# Side-chain swaps in a nanobody against a bacterial ester cyclase

The surface that this nanobody covered on its target, a bacterial ester cyclase, had two characters. On one side, a helix and a neighboring loop formed a largely hydrophobic patch edged with charged residues. On the other, a loop and a second helix offered backbone groups for hydrogen bonding.

Target sequence: MSDRRQLLMDFMEQVWNLGEENAVDRYLADAYVIYHDPGDPWHGKTLGREAFKHRLRTSRAPFRDQRFTIANSVCENDTVAICWTWLGTHVGDLPGFPATGRTIAMSGITFYFFDADDRLTGHWQAVDRLGVMMQLRA

Starting nanobody sequence: EVQLVESGGGLVQPGRSLTLSCAASGSDIASKLNGWYRQAPGKQRELVAAIDGDKTGYADSVKGRFTISRDNAKNSIYLQMNSLRPEDTALYYCARILIGGAVTVYWGQGTQVTVSS

The predicted pose of the binder on its target:
Amino acid sequence: MSDRRQLLMDFMEQVWNLGEENAVDRYLADAYVIYHDPGDPWHGKTLGREAFKHRLRTSRAPFRDQRFTIANSVCENDTVAICWTWLGTHVGDLPGFPATGRTIAMSGITFYFFDADDRLTGHWQAVDRLGVMMQLRA
Amino acid sequence: EVQLVESGGGLVQPGRSLTLSCAASGSDIASKLNGWYRQAPGKQRELVAAIDGDKTGYADSVKGRFTISRDNAKNSIYLQMNSLRPEDTALYYCARILIGGAVTVYWGQGTQVTVSS
């Protein structure tokens, strides 16, 4: 049985839900490619582990009580795809979006890719950016 | 690096219409999240309208009166403002909005809209 689905679940919990930066070194390959994430400032870029940790910190900083919940997953070969929802409380100012104190909801689909050593090498993601933006407005 | 230049502002009487234009360069507008913000004196800059592909969104205060649109061939975004009111008086900014692992907004210089008798 491939454990890549469980590795991804653990990665989402440790890194994204708990914000444990040291866990990044356990899950990521040396290079992590954001193949597709339109509207994300890192779209199309390759990140080392330290740059990924910077992205993680930046992403989490404006929110409190943030949490991904995985609604469904599929695994085939080197790919794990997830459907997820996310909730977070908007407590920090963002450029163009002063803090509102409201709970923001997102959902998306992400394909995660693994190498032969079961390390994450990148993702392909789609998120409803307009829906998120309309919630962030004051 | 996208650059945004607004035009079409001016002084108009209440109830009249204006069309704002935003010419983009350095990046195409297709499949991108773009919008219009406005800032009245002494107030925070606020989102007015946004467009992402075929989807649009509007602030409650302008819904039904303002329409955002785009022309991919001209790499331009428009704001049609109908039934203008004195409270629509503001400096209007075109924006390219990146929302993902972080939020980044690229701003134009702004175009003034003044609605008064």

Every structure and effect on binding described here came from computation, and none was measured. Residues are numbered sequentially along each chain, without an antibody numbering scheme.

In the starting model, the binder's CDR3 loop spanned both sides, while CDR1, CDR2 and framework residues lay around target M133 and G96. Each variant was built on the best design so far, called the incumbent, and compared with it.

1. L33->Y/G57->A/G101->A/V105->I was predicted to be highly damaging. In the incumbent, L33 of CDR1 rested against target R129, L130 and M133, and G101 of CDR3 hydrogen-bonded through its backbone to target D40 and S59. Every swap added bulk, so crowding was plausible, but the variant could not be placed reliably on the target.

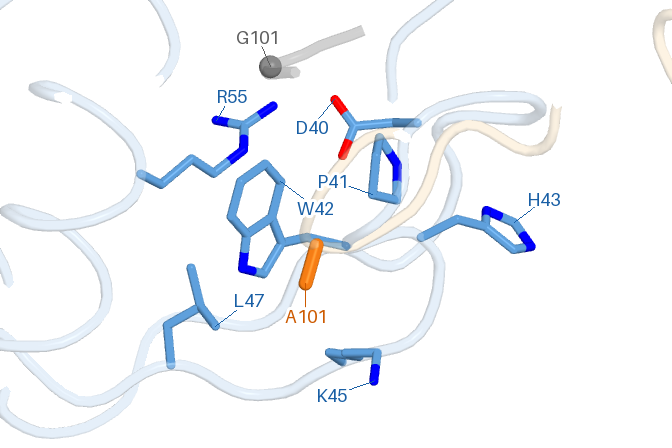
The G101->A swap, overlaid on the incumbent's pose, with the old residue in gray, the new one in orange and target residues including D40, W42 and R55 in blue. Here and below, any dashes link polar atoms that lie close in one sampled model; some don't hold up in repeat predictions, and the text doesn't count them.

2. The CDR3 swaps I99->A/G100->H/A102->S were predicted to be very harmful. Binder I99 had packed against target F97 and M133, and binder A102 against target W42. No dependable pose emerged, though trimming isoleucine to alanine may have removed useful hydrophobic surface.

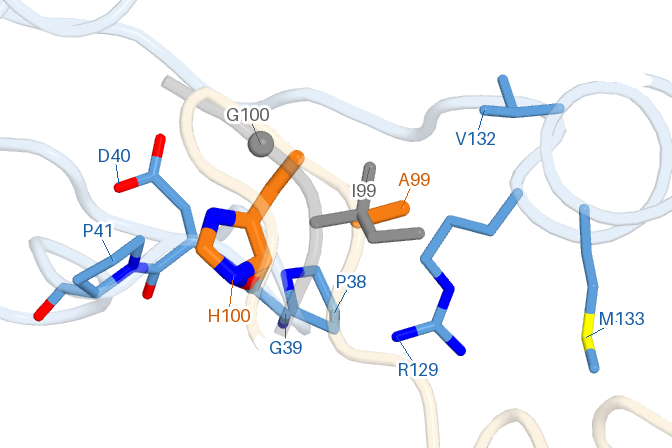
G100->H and I99->A beside target G39, D40, R129 and M133.

3. For K55->N/A59->W/I99->L/G101->L, the prediction was severe damage. The binder's CDR2 residues K55 and A59 had only grazed the target, whereas its I99 and G101 supplied backbone hydrogen bonds. That made the CDR3 swaps the likelier suspects, although there was no trustworthy structure to check.

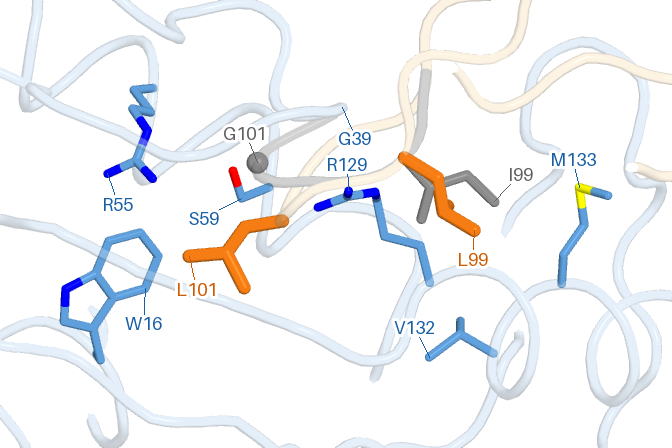
I99->L and G101->L with target G39, S59, R129 and M133.

4. D52->L/L98->T/G101->I was expected to be strongly harmful. Binder L98 had lain against target G39 and P41, and threonine offered less nonpolar surface. Both new CDR3 residues also branch close to the backbone, which might have restricted the loop's shape. The resulting pose was uncertain.

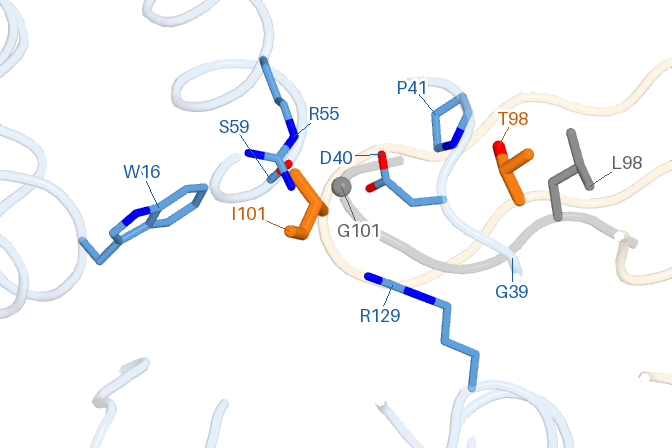
G101->I and L98->T near target G39, D40, P41 and S59.

5. With L33->E/V103->D/V105->L, the predicted harm was large. Binder V103 had nestled against target L94, P95 and F97, and binder L33 against the helix bearing target M133. Burying carboxylates in such oily surroundings is usually costly, a reasonable explanation in the absence of a reliable model.

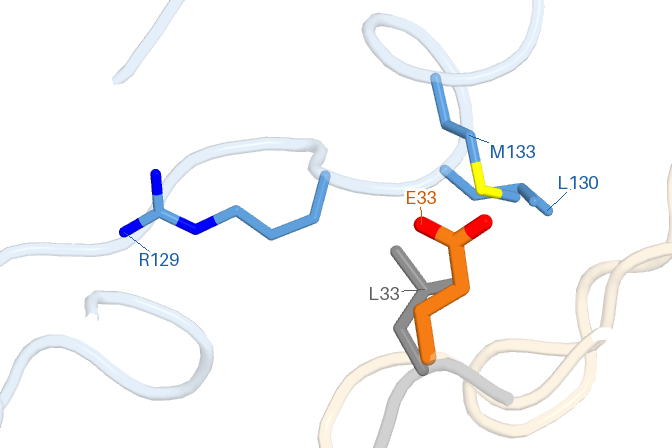
L33->E superimposed on the incumbent's pose, facing target R129, L130 and M133.

6. D52->V/T56->L/I99->Y came out as highly damaging in the prediction. The binder's D52 and T56, both in CDR2, had merely brushed target L130. Tyrosine may have brought a poorly accommodated hydroxyl toward target F97 and M133, but no clear pose was available to separate the swaps.

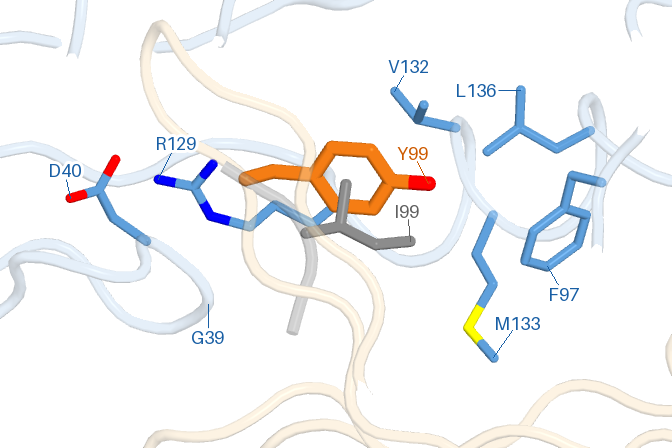
I99->Y among target F97, V132, M133 and L136.

7. A50->M/L98->Y/A102->Q/V103->M was predicted to do substantial harm. All of these binder positions already touched the target, including A50 at target M133 and A102 at target W42. Longer side chains may have overfilled occupied space, although their placement remained unresolved.

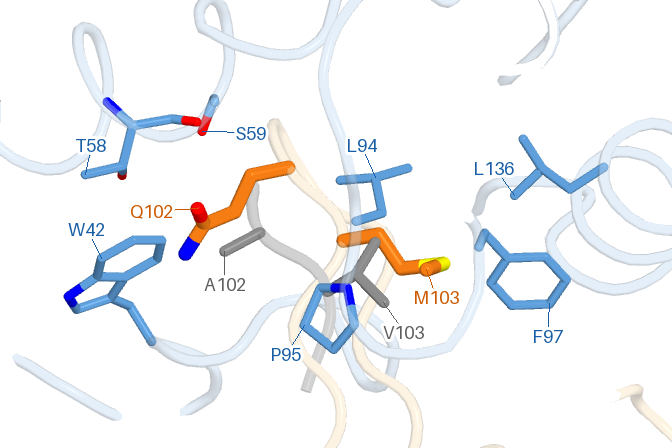
V103->M and A102->Q alongside target W42, L94, P95 and F97.

8. Heavy damage was the predicted result when L33->I/T56->I/G100->R/V103->I was applied.

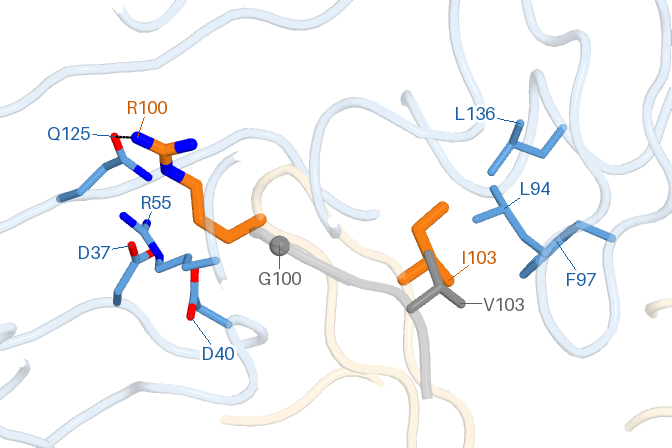
G100->R and V103->I with target D37, D40, L94 and F97.

9. A50->L/G57->M/G101->Q was computed to be severely harmful. Binder A50 had packed against target M133, binder G57 had skimmed target L130 and M134, and binder G101 had approached the target through its backbone. Their small size may have allowed a close fit, and the bulkier variant had no convincing pose.

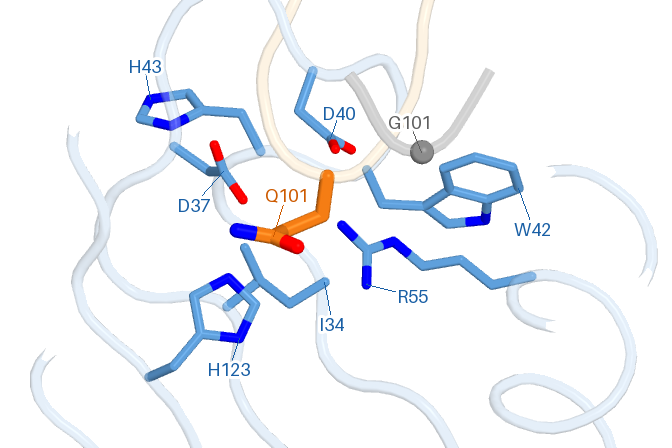
G101->Q laid over the incumbent's pose, near target D37, D40, W42 and R55.

10. G101->D, made alone, was predicted to be highly damaging. Here the loss of a reliable pose could be assigned to a single swap. Glycine had hydrogen-bonded to target D40 and S59, so aspartate may have been repelled by the acidic D40, or may have disturbed the backbone geometry behind those bonds.

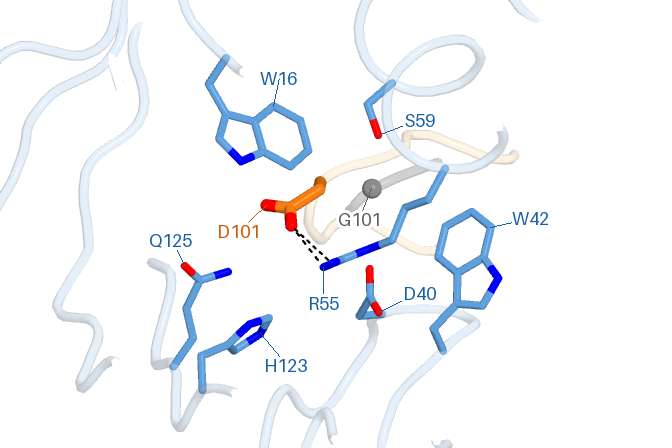
G101->D surrounded by target D40, W42, R55 and S59.

11. The variant G57->W/A59->V/A102->H/T104->F was expected to be very harmful. Of these binder residues, only A102 had made a firm contact, with target W42. Histidine might not have fitted there, or the rings added at the margins might have clashed. The model was too uncertain to say.

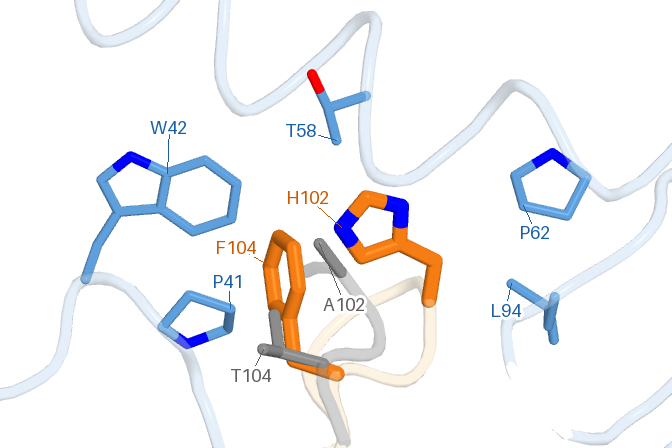
A102->H and T104->F next to target P41, W42 and T58.

12. A50->I/L98->T/G100->L/A102->F brought major predicted damage, leaving the starting design as the incumbent. The swaps shortened the binder side chain covering target G39 and P41 while enlarging small residues near target M133, D40 and W42. Lost packing and crowding were both possible, with no credible pose to distinguish them.

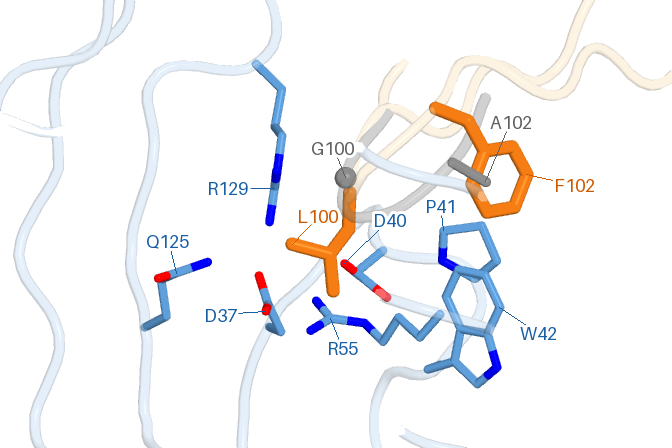
A102->F and G100->L overlaid on the incumbent's pose, with target D40, P41, W42 and R129.

13. I99->F, made alone, was predicted to be advantageous and became the incumbent. Phenylalanine kept the backbone hydrogen bonds to target G39 and R129 and the packing against F97 and M133, while extending that packing to R129, V132 and L136. Elsewhere, binder L47 gained contact with target M134, and binder L33, A50 and I97 lost their packing against target R129, M133 and F97, respectively. Fuller coverage of the hydrophobic helix apparently outweighed those losses. An aromatic ring therefore fitted here, suggesting that variant 6 suffered from its hydroxyl or its other swaps.

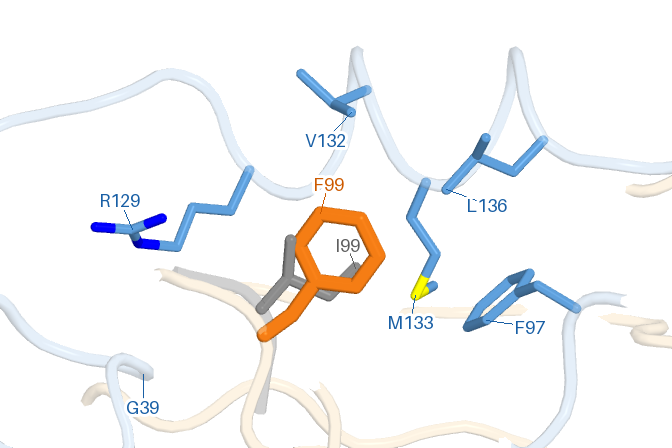
I99->F with target G39, F97, R129, V132, M133 and L136.

14. K55->H/A59->R/G101->Y was predicted to be strongly damaging. In the new incumbent, binder K55 formed a salt bridge with target D128, which a shorter, mostly neutral histidine would struggle to keep. Arginine near target R137 and tyrosine in place of glycine were further possible liabilities, but the complex could not be modelled with confidence.

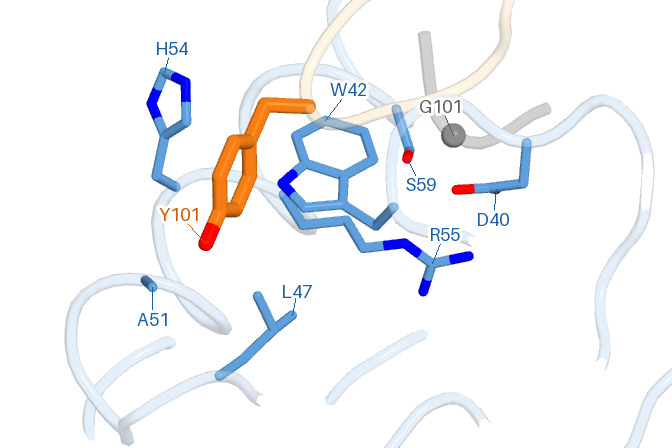
G101->Y superimposed on the incumbent's pose, beside target D40, W42, R55 and S59.

15. N34->M/K55->R/G101->N was predicted to be helpful, and all three swaps were carried forward. Binder R55 preserved the salt bridge to target D128 and added packing against L130. Binder N101 retained backbone bonds to target D40 and S59, packed against W42, and both touched and hydrogen-bonded to the target's own R55 and S59. Binder M34 made no steady contact, and target P41 traded binder L98 for A102. No swap could take sole credit, but glycine was evidently not essential at position 101. Because asparagine resembles aspartate in shape, charge became the likelier explanation for variant 10.

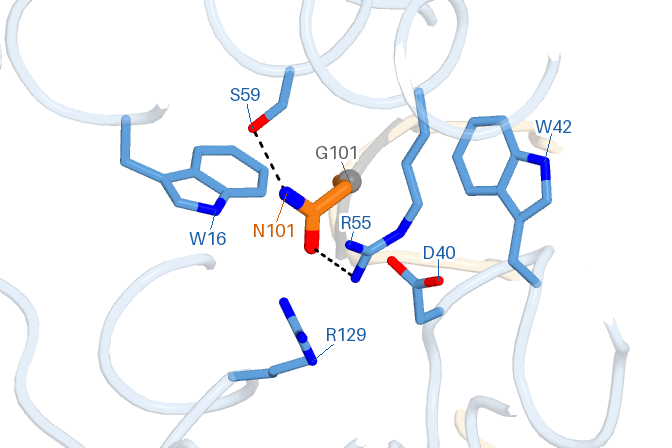
G101->N among target D40, W42, R55 and S59.

16. I97->V/F99->I/N101->G/T104->I was computed to be advantageous and took over as the incumbent. Binder V97 reached target F97 as well as M133, and binder I104 packed against target P41, where threonine had made no lasting contact. Positions 99 and 101 returned to their starting residues, giving up the extra side-chain contacts but keeping backbone bonds to target G39, D40 and S59 and adding bonds to R129 and T58. Binder L33, A50 and L98 also regained packing against target L130, M133 and P41, respectively. The benefit may have come from a better fit of the whole loop, so neither reversal could be called helpful by itself.

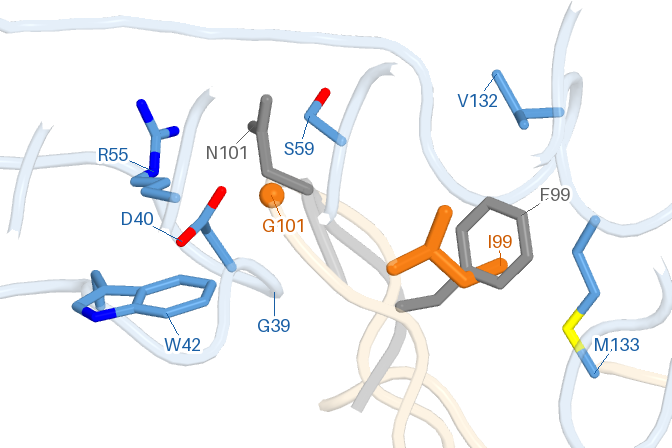
F99->I and N101->G near target G39, D40, S59 and M133.

17. For G35->F/I51->L/L98->Y/V105->Y, the expected effect was severely harmful. Binder L98 had covered target G39 and P41, binder V105 had met target P95, and binder G35 had lain just within reach of target M133. Aromatic rings may have been too large for these spaces, though no reliable pose showed where the trouble lay.

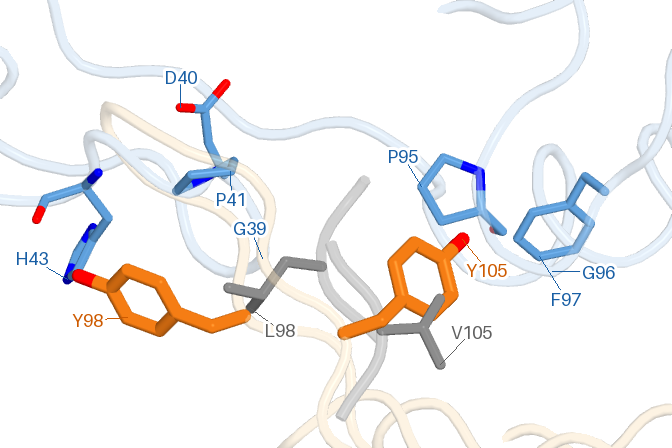
V105->Y and L98->Y laid over the incumbent's pose, with target G39, P41, P95 and G96.

18. D28->T/V97->I/V103->F was predicted to be harmful, though less drastically, and the incumbent stayed. Binder F103 kept contact with target L94 and reached F63 and L136, but let go of P95 and F97. Binder residues 97 and 99 also lost target F97, and framework Y37 lost its hydrogen bond to the backbone of target G96. Binder position 28 had no steady contact before or after. The new contacts apparently did not repay the looser hold on the target's P95 to F97 stretch.

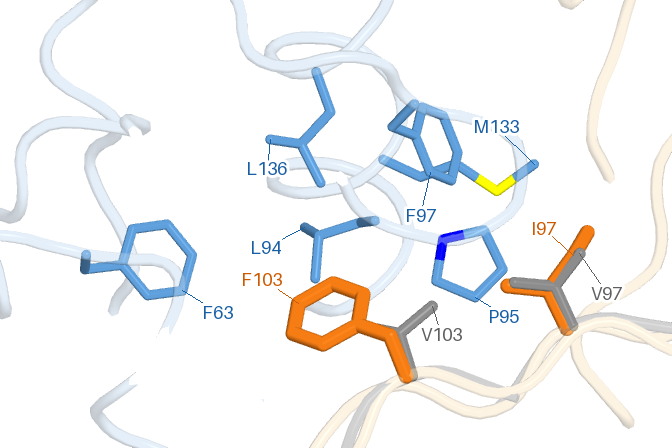
V103->F and V97->I alongside target F63, L94, F97 and L136.

The best design overall was variant 16, predicted to be far better than the start and differing from it by N34->M/K55->R/I97->V/T104->I.

Its sequence: EVQLVESGGGLVQPGRSLTLSCAASGSDIASKLMGWYRQAPGKQRELVAAIDGDRTGYADSVKGRFTISRDNAKNSIYLQMNSLRPEDTALYYCARVLIGGAVIVYWGQGTQVTVSS

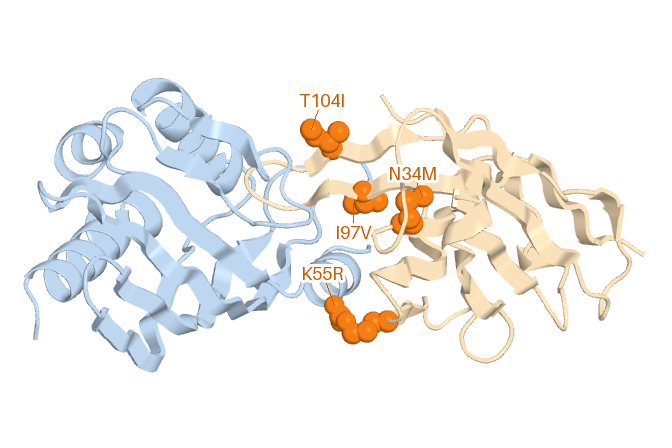
The whole final complex, with the target in pale blue, the binder in pale orange and side chains that differ from the start as orange spheres.

Against this target, the predictions favored a CDR3 whose backbone at positions 99 and 101 hydrogen-bonded to target G39, D40 and S59. Position 99 suited a substantial hydrophobic side chain, isoleucine or phenylalanine, against target F97 and M133. Position 101 accommodated glycine or neutral asparagine.

Around that center, the favored design used modest aliphatic side chains. Binder V97, V103 and V105 covered the target loop from L94 to F97, binder L98 and I104 met target P41, and binder A102 lay against target W42. Outside CDR3, binder L33, L47 and A50 gathered around target M133, framework Y37 and W107 held target G96, and a positive residue at binder position 55 paired with target D128.

The clearest thing to avoid was aspartate at binder position 101. More tentatively, because those swaps came in groups, the predictions disfavored charges facing the hydrophobic patch, bulk at the binder's small A50, G57, G100 and A102, and larger side chains that reached new surface at the expense of target F97.